Interviewer: What surface of the target does the binder cover?

Designer: A mostly helical face of a DUF86 domain-containing protein from Hoeflea, where hydrophobic side chains lie among charged and polar ones. The binder is a nanobody, and residues are numbered sequentially along each chain. All structures and binding effects here are computed, not measured.

Interviewer: The target sequence is: MTAPDFGQRTAVLRSREVWCAKVEAMASGIGFDAFAQDEIRQLAVCKAVEQVGEIAGRLLSKWPDFARDNPEMRLADAYAMRNRLVHGYDQVDLGILYQTSRTAIPDLRRLVVAVLEDS

The starting nanobody, our initial running best, is: QVKLEESGGGLVQAGGSLRLSCAASGSISRLDAMGWFRQAPGKEREFVADISLRFGDTYYADSVKGRFTIYRDNYKNTVYLQMNSLKPEDTAVYYCNAGDAFAMKAYWGQGTQVTVSS

A model of the two together, with the target as the first chain:
């Protein structure tokens, strides 16, 4: 991997971390009942989670060795999550959306930060 | 397939304690979090607590902070809810749940009744 290519991957990872941070900020300090009544926040969280999954697809496609070396990020599954949200075949379960925003996304952010700090 | 089996509910006097257990089985390696919701008669199901299965971070509803503690047993894929200083308003059916965030899929147990008498 060339130095410019490494720099591009780093920029993509930083973008993913920023989107994770947005999800955390929107879900922070809010209980589930308030989240379930705040449709604007639900849509904003959905959009941010979509972006986290979209970037996973880019990482998987452009840097498959990175995807292999970081299986805990589950990049293919994260991209599939984006597709589920974009297609909207069912109403999104607010319980799973809330839990994703409160636990899964913060966990993912920690993994992304760890990779960024290791370089 | 993920199956969740709750236990530990019952009748207790106000101020008392109970510990709920939820054992997860099946395809559990993809789960990101486990937790608890509760539902009182005539009310909507409300969030109680959850825990990250990867890092162990915990989250609580304001109504239970300081009284309830969620924790896990890594060896048995079991999550516990220690409920202290119980109040009559804690009376509800308590449901264990688990999430596979990337599948946007939630799994639910059958529920266990907690009744707090005054």

What happens with binder substitutions D32→W, D50→S and F102→Y?

Designer: Predicted binding is sharply reduced. In CDR1, W32 gives up a salt bridge to target R74 and lies against target A104 and D107. S50 in CDR2 gains a hydrogen bond to target Q99, and Y102 in CDR3 adds one to the target's M73 backbone. These gains evidently don't compensate, though the costly substitution can't be singled out.

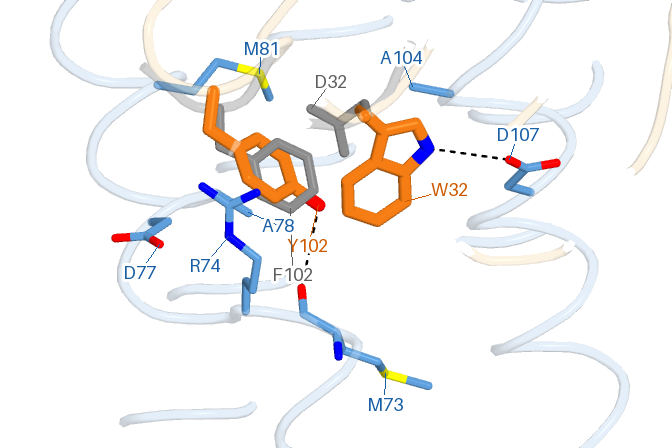
F102→Y and D32→W near target M73, R74, A104 and D107, with old side chains gray, new ones orange and target residues blue. Each close-up shows one of several predicted models, with close polar atoms joined by dashes; the description keeps to bonds found in a majority of the models.

Interviewer: What about D100→Q with A103→W, both in CDR3?

Designer: They are expected to hurt badly. Neutral Q100 loses the aspartate's salt bridge to target R74 and finds no stable partner. W103 settles against target I96 and T100, whereas the alanine only grazed target R84. Lost charge pairing or added bulk could be responsible.

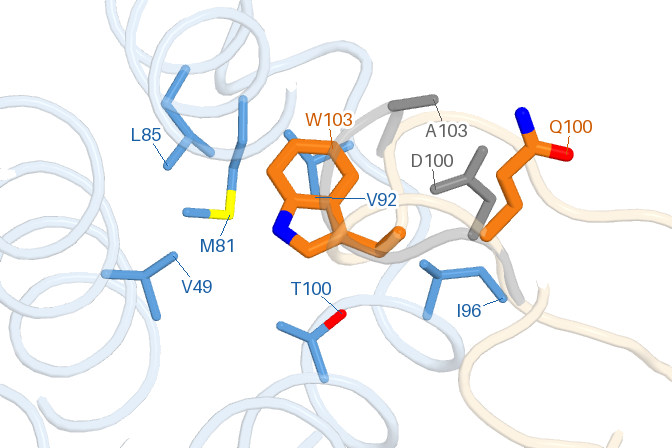
A103→W and D100→Q near target M81, I96 and T100, with the old binder overlaid on the new pose.

Interviewer: And S52→N, Y59→N and A103→E?

Designer: This mutant's predicted binding is greatly reduced. In CDR2, N52 still hydrogen-bonds to target D107, but N59 trades the ring's packing on target R102 and T103 for hydrogen bonds to target Y98 and R102. E103 forms a salt bridge with target R84 while approaching the like charge of target D77, which may offset the gain.

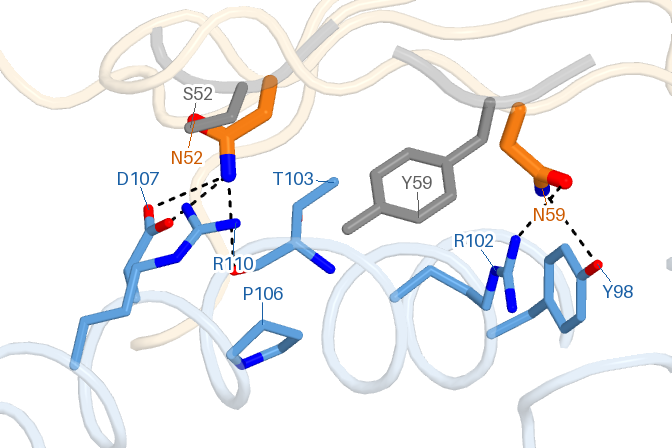
Y59→N and S52→N beside target Y98, R102, T103 and D107.

Interviewer: How do D32→I, F55→L and K105→R fare?

Designer: They are expected to hurt severely, and no reliable pose emerges. The mutant removes the D32 salt bridge to target R74 and the F55 ring that covers target D107, R110 and L111. The original K105 in CDR3 only brushes target I96. Without a pose, the cause stays open.

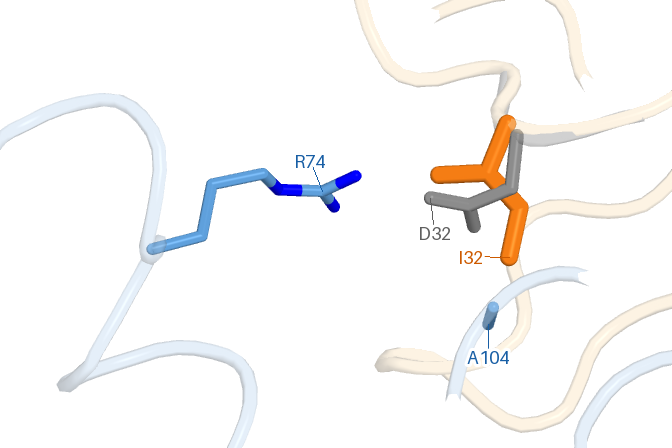
D32→I beside target R74 and A104.

Interviewer: What do A33→F, F55→Y and A103→T do?

Designer: Predicted binding is improved, and this mutant becomes the running best. In CDR1, the alanine touched target Q99 and T103, while F33 reaches Q99 and I96, a hydrophobic partner suited to its ring. Y55 stays on target D107 and R110 but leaves L111. The binder's T103 hydrogen-bonds through its backbone to target R84, and binder N97 gains a bond to target Q99. The credit belongs to the set.

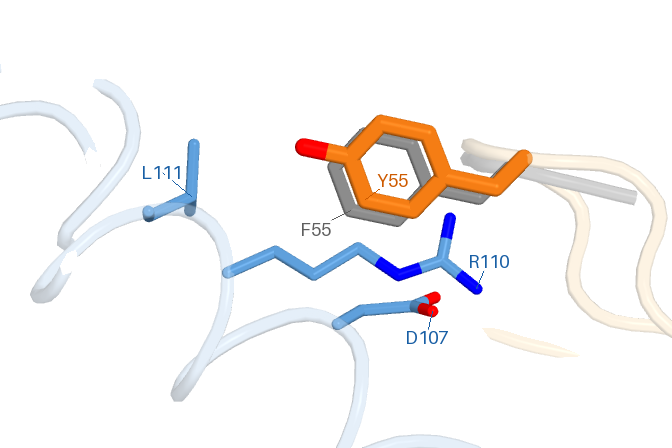
F55→Y beside target D107, R110 and L111.

Interviewer: What follows from D32→S and A106→S?

Designer: The pair is expected to help, and joins the earlier three substitutions in the running best. S32 gives up the salt bridge to target R74 and only skims target A104 and D107. In CDR3, S106 rests on target I96 just as alanine did. The contacts don't explain the gain, though removing an acid near target D107 might contribute.

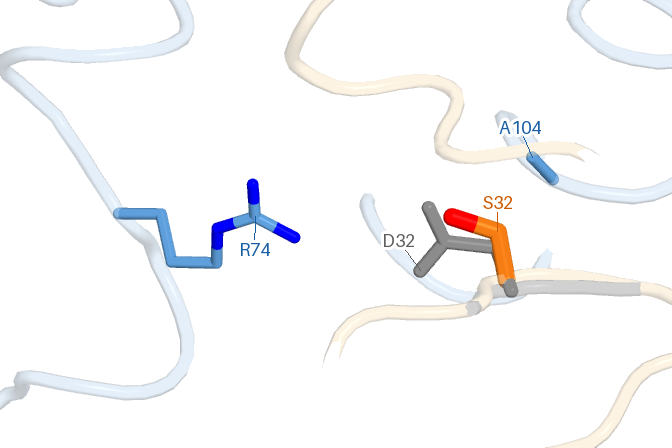
D32→S near target R74 and A104.

Interviewer: How about S32→P, D50→N and N97→H?

Designer: Predicted binding is heavily reduced. P32 makes as little contact as serine, and N50 keeps the aspartate's hydrogen bonds to target Q99 and T103. H97, at the base of CDR3, loses its bond to target Q99. That loss may matter, as may proline's constraint on the CDR1 backbone.

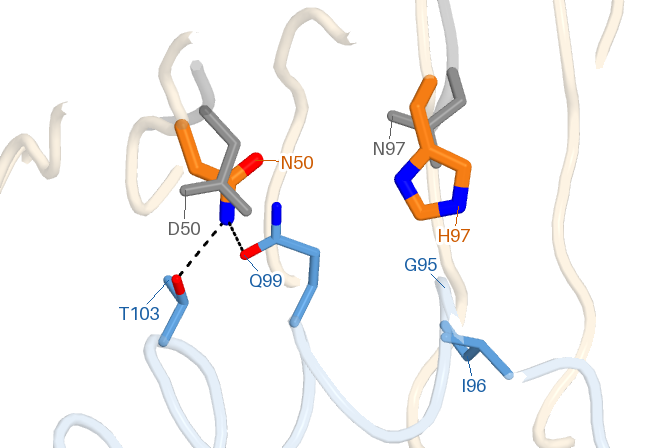
D50→N and N97→H near target G95, Q99 and T103.

Interviewer: Take S52→N together with D100→Q.

Designer: They are expected to hurt a great deal, leaving no dependable pose. In the running best, S52 hydrogen-bonds to target D107 and D100 pairs with target R74. Each substitution has already appeared in a much weaker prediction, but neither is tested alone.

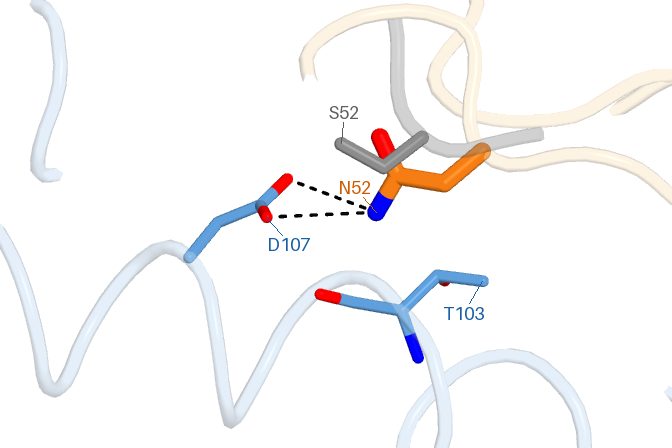
S52→N beside target T103 and D107.

Interviewer: What is the result of F33→L, L53→M and Y55→F?

Designer: Predicted binding is essentially unchanged, so the running best stays. L33 touches target Q99 and T103 instead of I96 and Q99. M53 in CDR2, like the leucine, hardly meets target D107. F55 keeps target D107 and R110 and regains L111. This suggests that leucine can serve at binder position 33 and that the hydroxyl at 55 is dispensable.

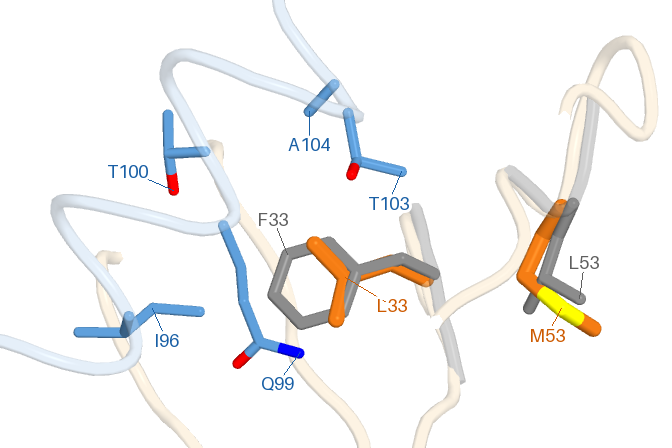
F33→L and L53→M near target I96, Q99 and T103.

Interviewer: And F33→L with S52→W and S106→D?

Designer: Here predicted binding is drastically reduced, with no trustworthy pose. Since L33 was tolerated before, suspicion falls on the other two. Tryptophan puts a large ring where a small serine bonded to target D107, and aspartate puts a charge where serine lay against hydrophobic target I96.

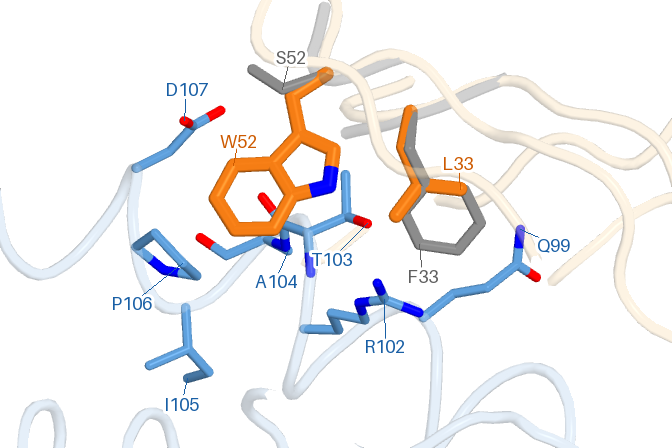
F33→L and S52→W near target Q99, T103 and D107, with the mutant overlaid on the earlier pose.

Interviewer: What comes of F33→G, N97→Q and S106→M?

Designer: The combination is expected to hurt greatly. Glycine removes the ring's packing against target I96 and scarcely reaches target Q99. Q97 keeps the hydrogen bond to Q99, and M106 spreads over target D93, G95 and I96, but binder D50 loses both its hydrogen bonds. Emptying position 33 plausibly unsettles this patch.

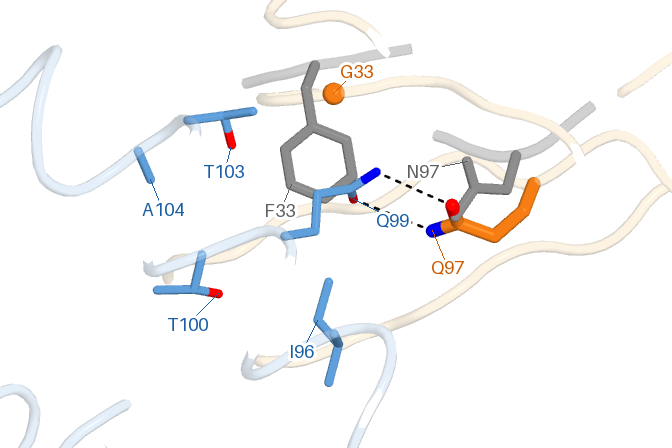
F33→G and N97→Q near target I96, Q99 and T103.

Interviewer: Consider F33→L, R54→S and S106→K.

Designer: Predicted binding is steeply reduced, and the pose is uncertain. In CDR2, serine removes the long arginine that lay along target E72 and L111, while lysine brings a charge to the position facing target I96. Either seems a likelier cause than the previously tolerated leucine.

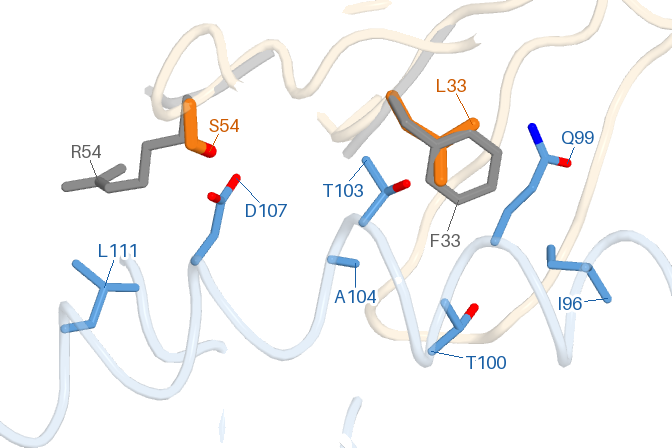
F33→L and R54→S near target I96, Q99 and L111, with the mutant overlaid on the earlier pose.

Interviewer: How does the mutant with F33→M, N97→Y and T103→Y do?

Designer: These are expected to hurt substantially, and give no credible pose. Methionine replaces the ring on target I96 and Q99. Tyrosines replace the asparagine bonded to target Q99 and the threonine beside target D77 and R84. Two large rings may crowd sites that held compact polar residues.

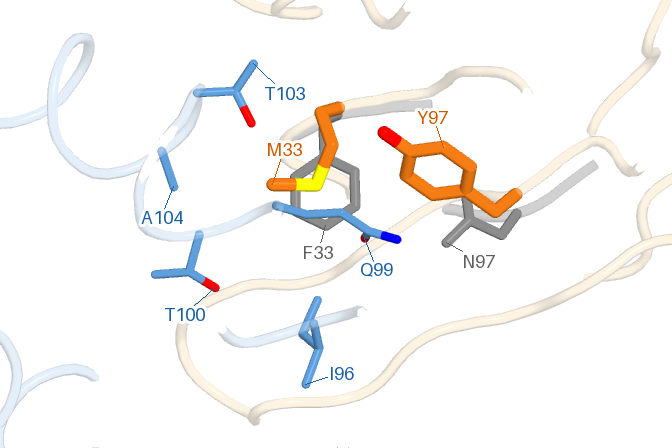
F33→M and N97→Y near target I96, Q99 and T100.

Interviewer: What about R30→Y, D100→E and F102→I?

Designer: Predicted binding is much reduced, again without a reliable pose. All three original residues meet target R74. R30 in CDR1 lies against it, bonds to it through the backbone and also pairs with target D77. D100 forms a salt bridge with R74, and F102 covers it and target M73. Changing them together probably disrupts this cluster, even though glutamate keeps the negative charge.

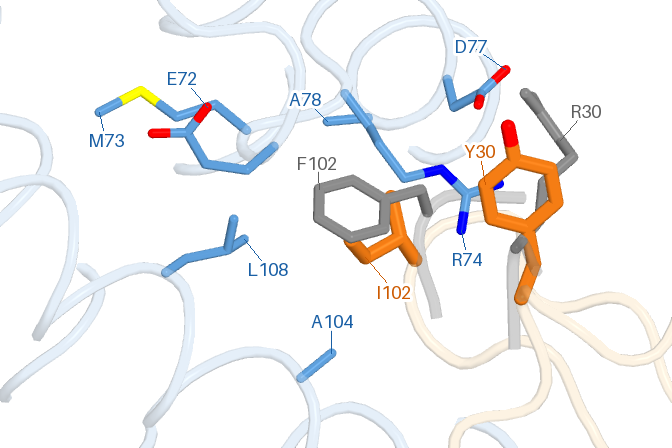
F102→I and R30→Y near target M73, R74 and D77.

Interviewer: And R30→Y with F33→I and I51→P?

Designer: Expect this set to hurt markedly. The pose shifts, and Y30 sits by target T103, A104 and D107, away from the arginine's partners, target R74 and D77. I33 loses the ring's contacts with target I96 and Q99. P51 makes no lasting contact where isoleucine grazed target T103, and it may distort the strand entering CDR2.

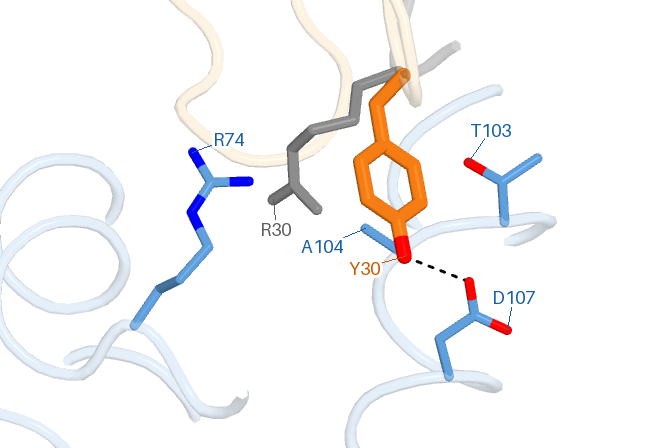
R30→Y with target R74, T103, A104 and D107, the old binder overlaid on the new pose.

Interviewer: What happens with S52→N and N97→Y?

Designer: Predicted binding is reduced, plainly but less severely. N52 loses the hydrogen bond to target D107. Y97 leaves target Q99 to contact target D93, G95 and the I96 backbone, while binder R30 loses its backbone bond and packing with target R74. The new contacts apparently don't replace the old ones.

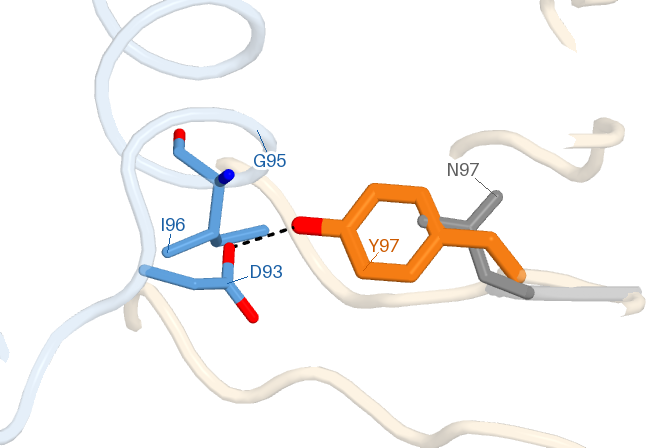
N97→Y near target D93, G95 and I96, with the old binder overlaid on the new pose.

Interviewer: Which design is best overall?

Designer: The one carrying D32→S, A33→F, F55→Y, A103→T and A106→S. Its predicted binding is greatly improved over the start, and its interface is modelled with confidence.

Its sequence is: QVKLEESGGGLVQAGGSLRLSCAASGSISRLSFMGWFRQAPGKEREFVADISLRYGDTYYADSVKGRFTIYRDNYKNTVYLQMNSLKPEDTAVYYCNAGDAFTMKSYWGQGTQVTVSS

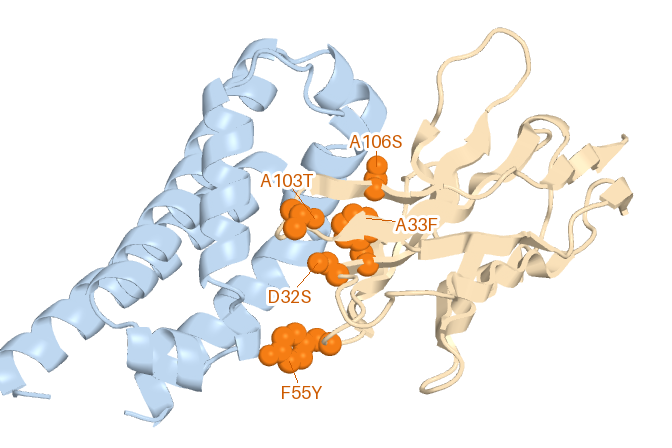
The final complex, with the target pale blue, the binder pale orange and side chains that differ from the start as orange spheres.

Interviewer: So what does this target want from a binder?

Designer: The substitutions come in groups, so these preferences are inferences. Around target R74 and D77, the predictions favor keeping the binder's basic R30, acidic D100 and aromatic F102. At target Q99, they favor short hydrogen-bonding side chains, binder D50 and N97, alongside phenylalanine or leucine at 33. Framework residues F37 and F47 cover target F32 and Q99, and M104 in CDR3 supplies a flexible hydrophobic contact with target M81, I96 and L97.

Along the target helix from R102 to L111, they favor a small hydroxyl at binder position 52, the long R54, aromatic rings at 55 and 59, and an acid at 57 to pair with target R110. Small polar residues suit binder positions 32, 103 and 106.

The predictions argue against glycine at binder position 33, anything larger than serine at 52, rings at 97 or 103, charges at 106, and prolines at 32 or 51. Extra contacts alone are a poor guide, since several mutants gain them while predicted binding is reduced.